Q: The target is a bacterial DUF2288 domain-containing protein: MPTTQPLEDQDALERARINQETARLPWRELQRFFAQGRVIAVAPELDLVELALRCSRDEAQTIAADLEQGRLAPVSDDQARTWLETDAEVWAVVVKPWVLVQDRA

The starting binder is a nanobody: EVQLVESGGGLVQPGGSLTLSCAASGSISGILRMAWYRQAPGKKRELVAGINAGGYIKYMDSVKGRFTISRDNAKNSVYLQMNSLRAEDTAVYYCAARTFFGMLPDYWGQGTLVTVSS

How does it sit on the target?

A: The structures and binding outcomes here all come from computed models of the complex, not from measurements. Numbering is sequential along each chain, without an antibody scheme.

The binder's CDR3 lays Phe100 and Phe101 against a hydrophobic patch that includes target Ile40, Ile63, Leu67 and Trp98. CDR2 runs along target Ser56 to Asp58, and CDR1 lies by target Arg38 and Pro97. Binder Arg33 and Arg98 form salt bridges with target Asp58.

Q: Binder Asn52, in CDR2, hydrogen-bonds to the backbone of target Ser56. Is a mutant combining Asn52Pro with Arg98Gly, at the salt bridge, better, worse or the same?

A: Worse, by prediction, with no reliable placement on the target. Proline cannot donate that hydrogen bond and glycine has no charge, so either swap could be responsible.

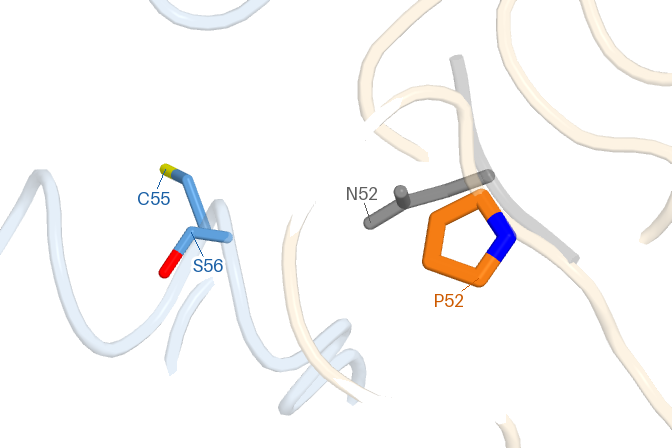
Asn52Pro is overlaid on the parent's pose near target Cys55 and Ser56, with the old side chain gray, the new one orange and target residues blue. These views use one predicted model apiece and draw its polar contacts as dashes; the text follows the consensus of the predictions, so the two can differ.

Q: Binder Tyr56, in CDR2, rests against target Arg57, while Phe101 contacts target Cys55, Ile63, Trp98 and Leu100. How do you rate Tyr56Arg with Phe101Leu?

A: Most likely harmful, according to the models, which settle on no convincing complex. Arginine may repel target Arg57, and leucine may underfill the hydrophobic patch.

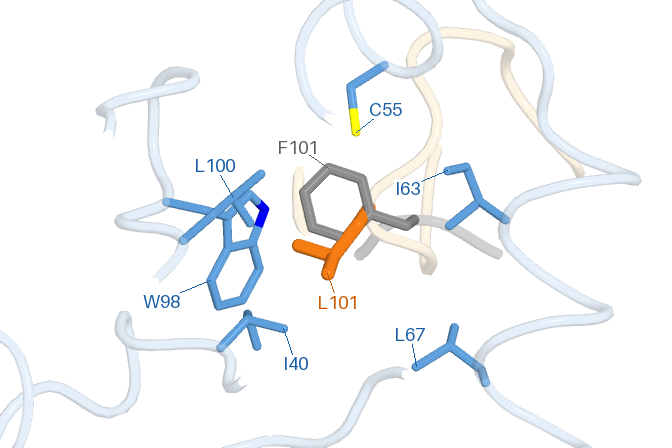
Phe101Leu is shown with target Cys55, Ile63, Trp98 and Leu100.

Q: What is the consequence of Tyr56Arg alone, replacing just the ring against target Arg57?

A: Reduced predicted binding, again without a dependable pose. This swap is unfavorable by itself, plausibly because it puts one positive charge beside another.

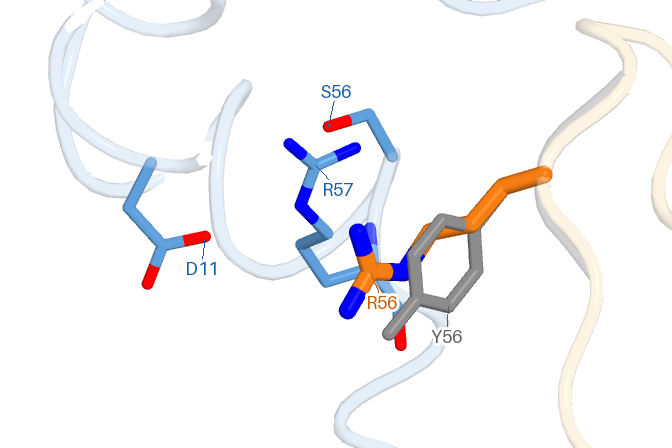
Tyr56Arg is overlaid on the parent's pose near target Asp11, Ser56 and Arg57.

Q: Binder Ser29, in CDR1, hydrogen-bonds to target Arg38. Does binding survive Ser29Tyr intact when paired with Tyr56Gln, beside target Arg57?

A: No, it is predicted to weaken, and the binder's position becomes uncertain. Losing either the small serine or the ring at position 56 might explain it.

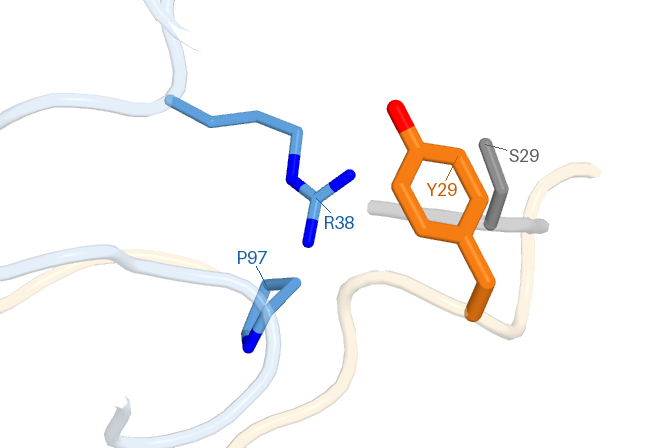
Ser29Tyr is shown with target Arg38 and Pro97.

Q: What happens if we go with Phe101Lys, where the binder's ring meets target Cys55, Ile63, Trp98 and Leu100?

A: Modelled binding gets weaker, and no trustworthy arrangement emerges. Burying a charge among nonpolar side chains is probably costly.

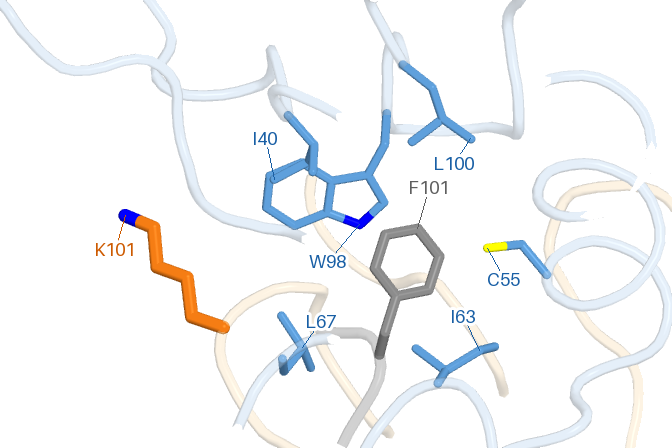
Phe101Lys is overlaid on the parent's pose among target Cys55, Ile63, Trp98 and Leu100.

Q: Binder Phe100 touches target Ile40, Leu67 and Trp98. Is Phe100Met, together with Tyr56Asp beside target Arg57, better, worse or the same?

A: Worse in the prediction, with no clear pose to inspect. Aspartate could in principle pair with arginine, but both swaps remove an aromatic ring, and that lost surface may matter more.

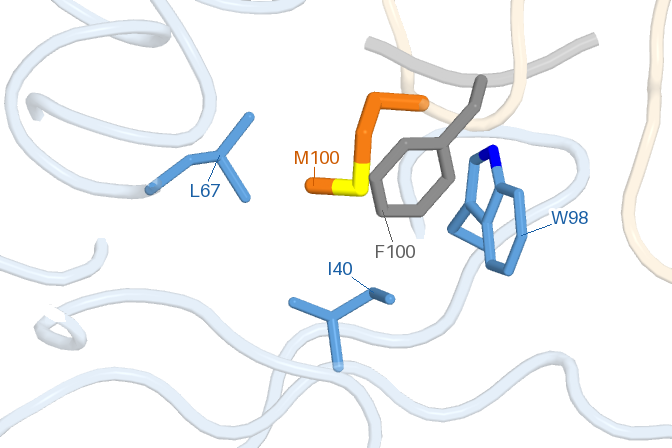
Phe100Met is shown with target Ile40, Leu67 and Trp98.

Q: Binder Leu32, in CDR1, leans on target Pro97. How would you rate Leu32Phe?

A: Most likely beneficial, with a large predicted gain. Phenylalanine keeps the contact with target Pro97 and also reaches Asp58. Aromatic rings sit well against proline, and this one probably fills space that leucine leaves open. This mutant replaces the start as the parent sequence, the one that swaps are made on and compared with.

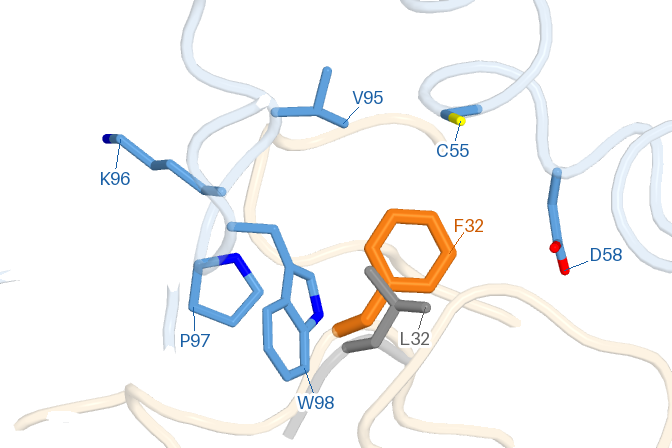
Leu32Phe is shown with target Asp58, Pro97 and Trp98.

Q: In this parent, binder Phe101 contacts target Cys55, Ile63, Val95, Trp98 and Leu100. Can you sum up the effect of Phe101Trp?

A: Reduced binding is expected. Tryptophan touches the same residues, so the contacts alone do not explain the drop. Its larger ring may fit less comfortably.

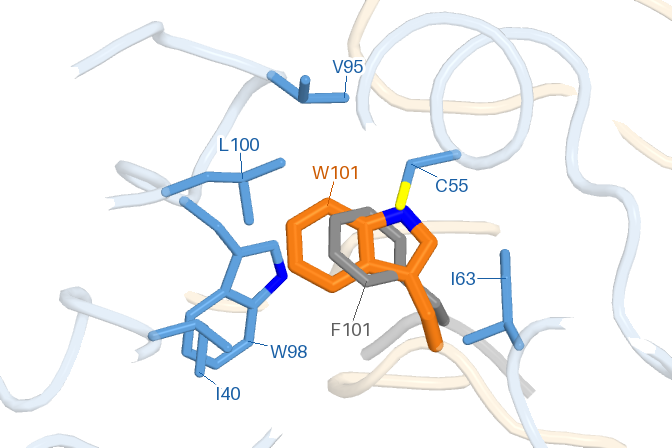
Phe101Trp is shown with target Cys55, Ile63, Val95, Trp98 and Leu100.

Q: Binder Gly30, in CDR1, only grazes target Arg38 and Pro97, as Gly102, in CDR3, does target Asp58 and Ala60. Does binding hold up under Gly30Tyr plus Gly102Tyr?

A: No, it weakens in the model. Yet Tyr30 hydrogen-bonds to the backbone of target Gln36 and lies against Arg38, and Tyr102 meets target Ala64. Binder Ser29 also regains hydrogen bonding to target Arg38, and binder Arg33 presses against target Asp58. These added contacts leave the loss unexplained, though one of the loops may accommodate tyrosine poorly.

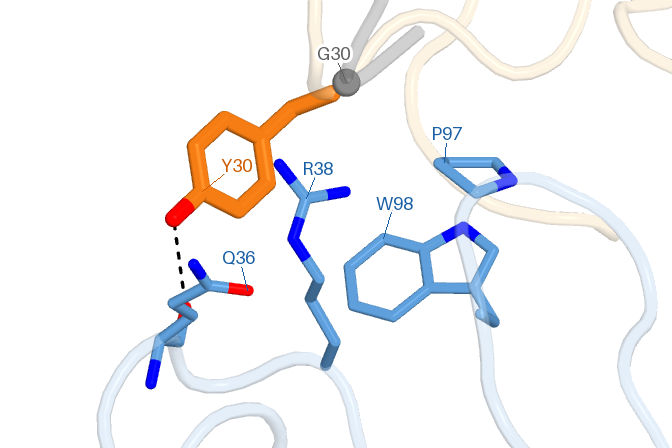
Gly30Tyr is shown with target Gln36, Arg38, Pro97 and Trp98.

Q: What happens with Gly30Ala, at that light contact with target Arg38 and Pro97, plus Phe100Arg, replacing the ring against target Ile40, Leu67 and Trp98?

A: Predicted binding gets much weaker, and the binder finds no credible position. A charge on the hydrophobic patch is the likelier cause, although neither swap is isolated.

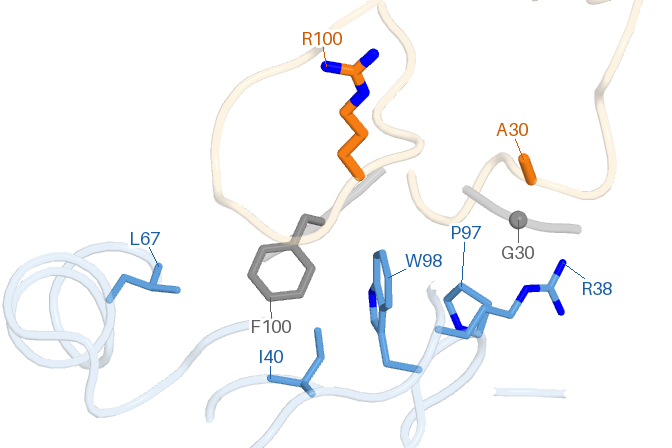
Phe100Arg and Gly30Ala are shown with target Arg38, Ile40, Leu67, Pro97 and Trp98.

Q: Is Gly30Ser alone, at the same spot by target Arg38 and Pro97, better, worse or the same as the parent sequence?

A: About the same, as computed. Serine also just brushes those residues, while binder Met103 loses its contact with target Ala60. A small side chain seems tolerated but adds little, so it is not carried forward.

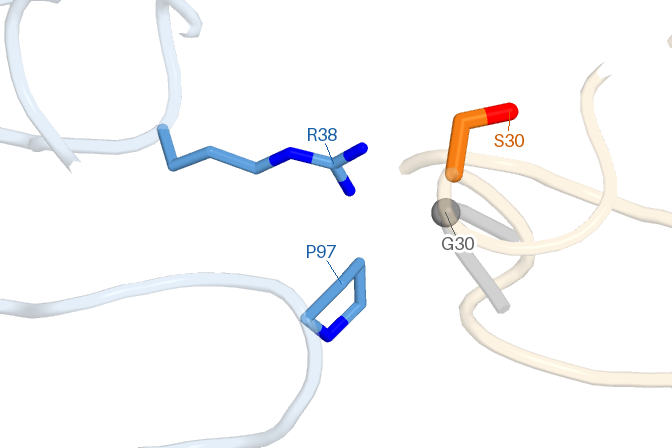
Gly30Ser is shown with target Arg38 and Pro97.

Q: Binder Lys58, in CDR2, hydrogen-bonds to the backbone of target Arg57. How does Lys58Gly rate?

A: Most likely very harmful: predicted binding falls sharply and the pose is unresolved. The lysine probably anchors CDR2, with a charge that suits nearby target Asp58. Glycine may also loosen the binder's backbone.

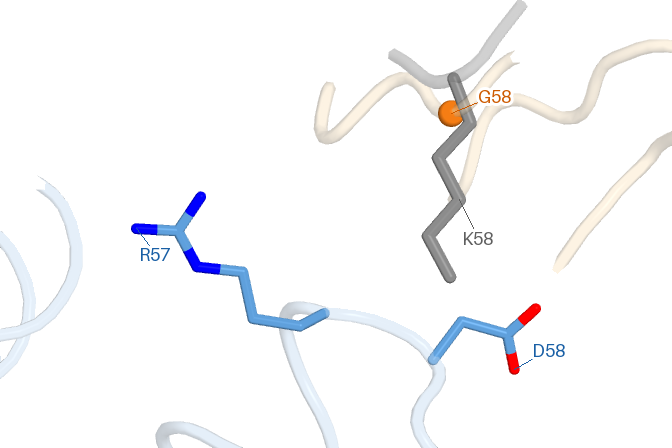
Lys58Gly is shown with target Arg57 and Asp58.

Q: Binder Thr99, in CDR3, makes a backbone hydrogen bond to target Trp98, and Gly30 still skims target Arg38 and Pro97. What is the consequence of Gly30Arg with Thr99Ile?

A: Enhanced predicted binding. Arg30 hydrogen-bonds to the backbone of target Gly37 and lies along target Arg38 and Trp98. Ile99 keeps the backbone bond and adds packing against that tryptophan. Binder Arg33 and Lys58 also settle against target Asp58. Better coverage of target Trp98 may be the reason, though neither swap can take the credit alone. Both join the parent sequence.

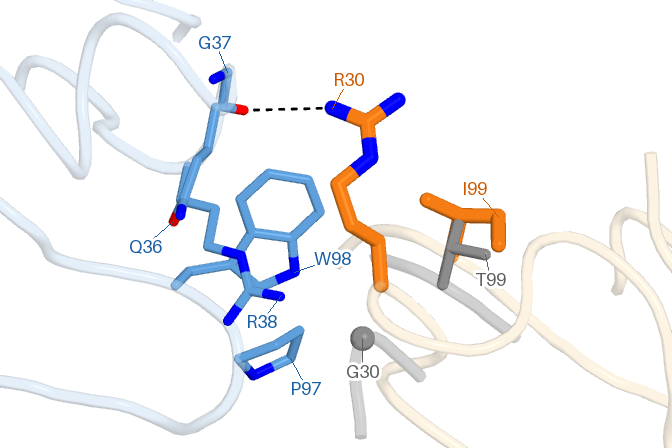
Gly30Arg and Thr99Ile are shown with target Gly37, Arg38 and Trp98.

Q: Binder Tyr56 still rests on target Arg57. Does binding survive Tyr56Arg intact in this new parent?

A: No, it is expected to weaken. Arg56 touches target Gln10 and Arg57 and forms a salt bridge with target Asp11, but its charge sits close to that of Arg57. Binder Arg30 and Lys58 lose their hydrogen bonds to the target backbone at Gly37 and Asp58, and binder Arg33 eases away from Asp58. Repulsion and these losses plausibly outweigh the new bridge.

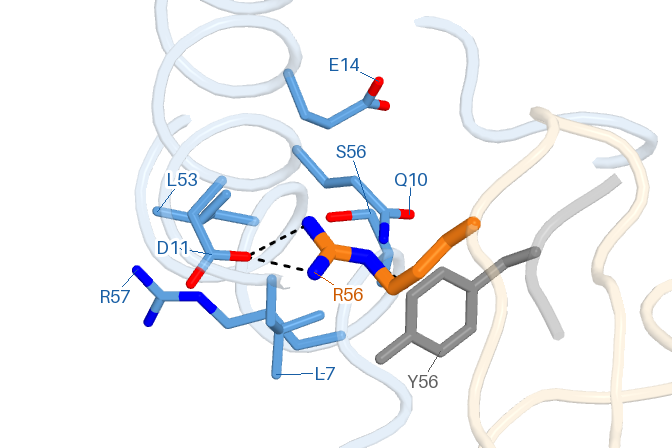
Tyr56Arg is shown with target Gln10, Asp11 and Arg57.

Q: What happens if we take Tyr56Gly, removing the ring against target Arg57, with Phe101Leu, replacing the one among target Cys55, Ile63, Val95, Trp98 and Leu100?

A: Computed binding gets far weaker, with no well-defined complex. Shrinking both side chains probably strips too much contact surface, but their shares cannot be separated.

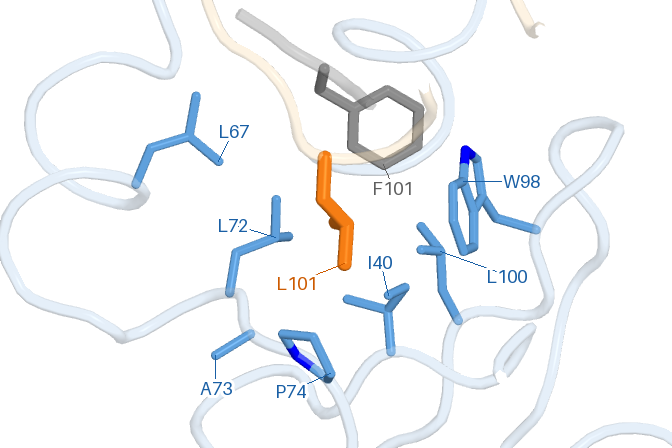
Phe101Leu is overlaid on the parent's pose near target Ile40, Leu67, Leu72, Trp98 and Leu100.

Q: Binder Asn52 still hydrogen-bonds to the backbone of target Ser56. Is Asn52Thr better, worse or the same?

A: Better, by prediction. Threonine gives up that bond and only lightly meets target Ser56 and Asp58, and binder Arg33 loses its packing against target Asp58. The contacts do not account for the gain, though a compact, branched side chain may suit the loop's shape. The swap enters the parent sequence.

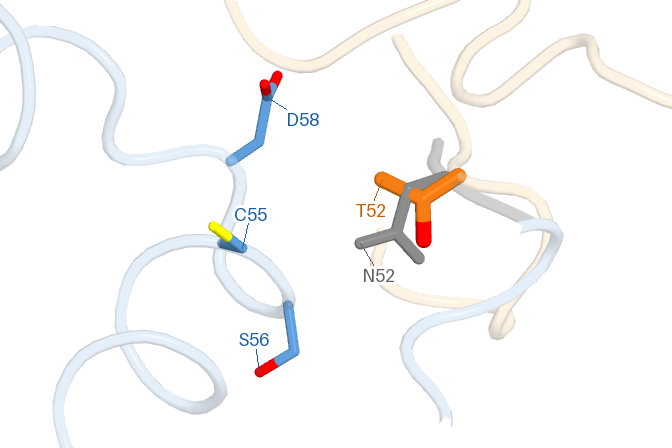
Asn52Thr is shown with target Cys55, Ser56 and Asp58.

Q: Binder Phe101 now sits among target Cys55, Leu72, Val95, Trp98 and Leu100. How do you rate Phe101Trp here?

A: Most likely harmful to modelled binding. Tryptophan hydrogen-bonds to the backbone of target Cys55 and touches Cys55, Ile63 and Trp98, but loses target Leu72, Val95 and Leu100. As in the earlier parent, phenylalanine seems the better shape for this site.

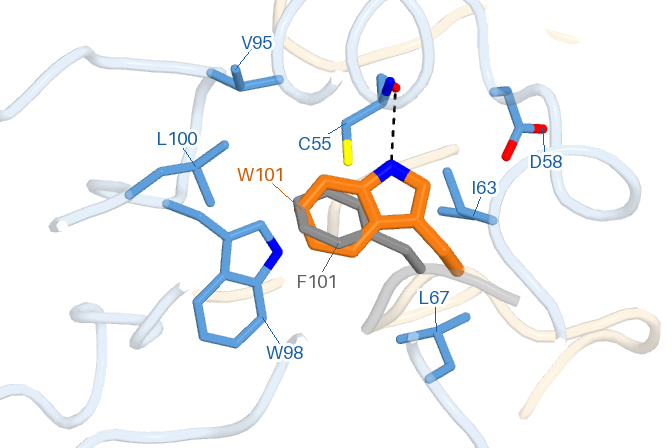
Phe101Trp is shown with target Cys55, Ile63, Val95, Trp98 and Leu100.

Q: Which design ranks highest overall?

A: The one carrying Gly30Arg, Leu32Phe, Asn52Thr and Thr99Ile, which is predicted to bind far better than the start: EVQLVESGGGLVQPGGSLTLSCAASGSISRIFRMAWYRQAPGKKRELVAGITAGGYIKYMDSVKGRFTISRDNAKNSVYLQMNSLRAEDTAVYYCAARIFFGMLPDYWGQGTLVTVSS

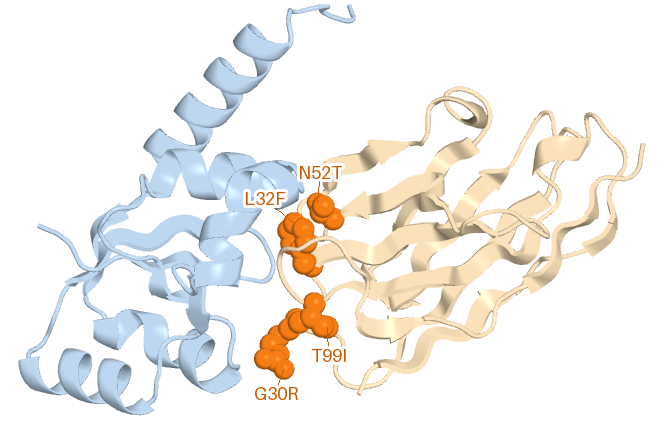
The whole final complex is shown with the target pale blue, the binder pale orange and the side chains that differ from the start as orange spheres.

Q: What does this target want from a binder?

A: The predictions favor hydrophobic cover around target Pro97 and Trp98, with phenylalanine at binder positions 32, 100 and 101. Binder Arg30 and Ile99, favored as a pair, extend that cover.

Around target Asp58 they favor positive side chains: binder Arg33 and Arg98 make salt bridges, and binder Lys58, the only one of these changed alone, holds the target backbone. Nearby, they prefer tyrosine at binder position 56, against target Arg57, and threonine over asparagine at 52.

They disfavor positive charge in the hydrophobic patch, tryptophan at binder position 101, arginine at 56 and glycine at 58. Extra contacts alone are a poor guide, since a mutant can gain a hydrogen bond or salt bridge and still be predicted to bind more weakly.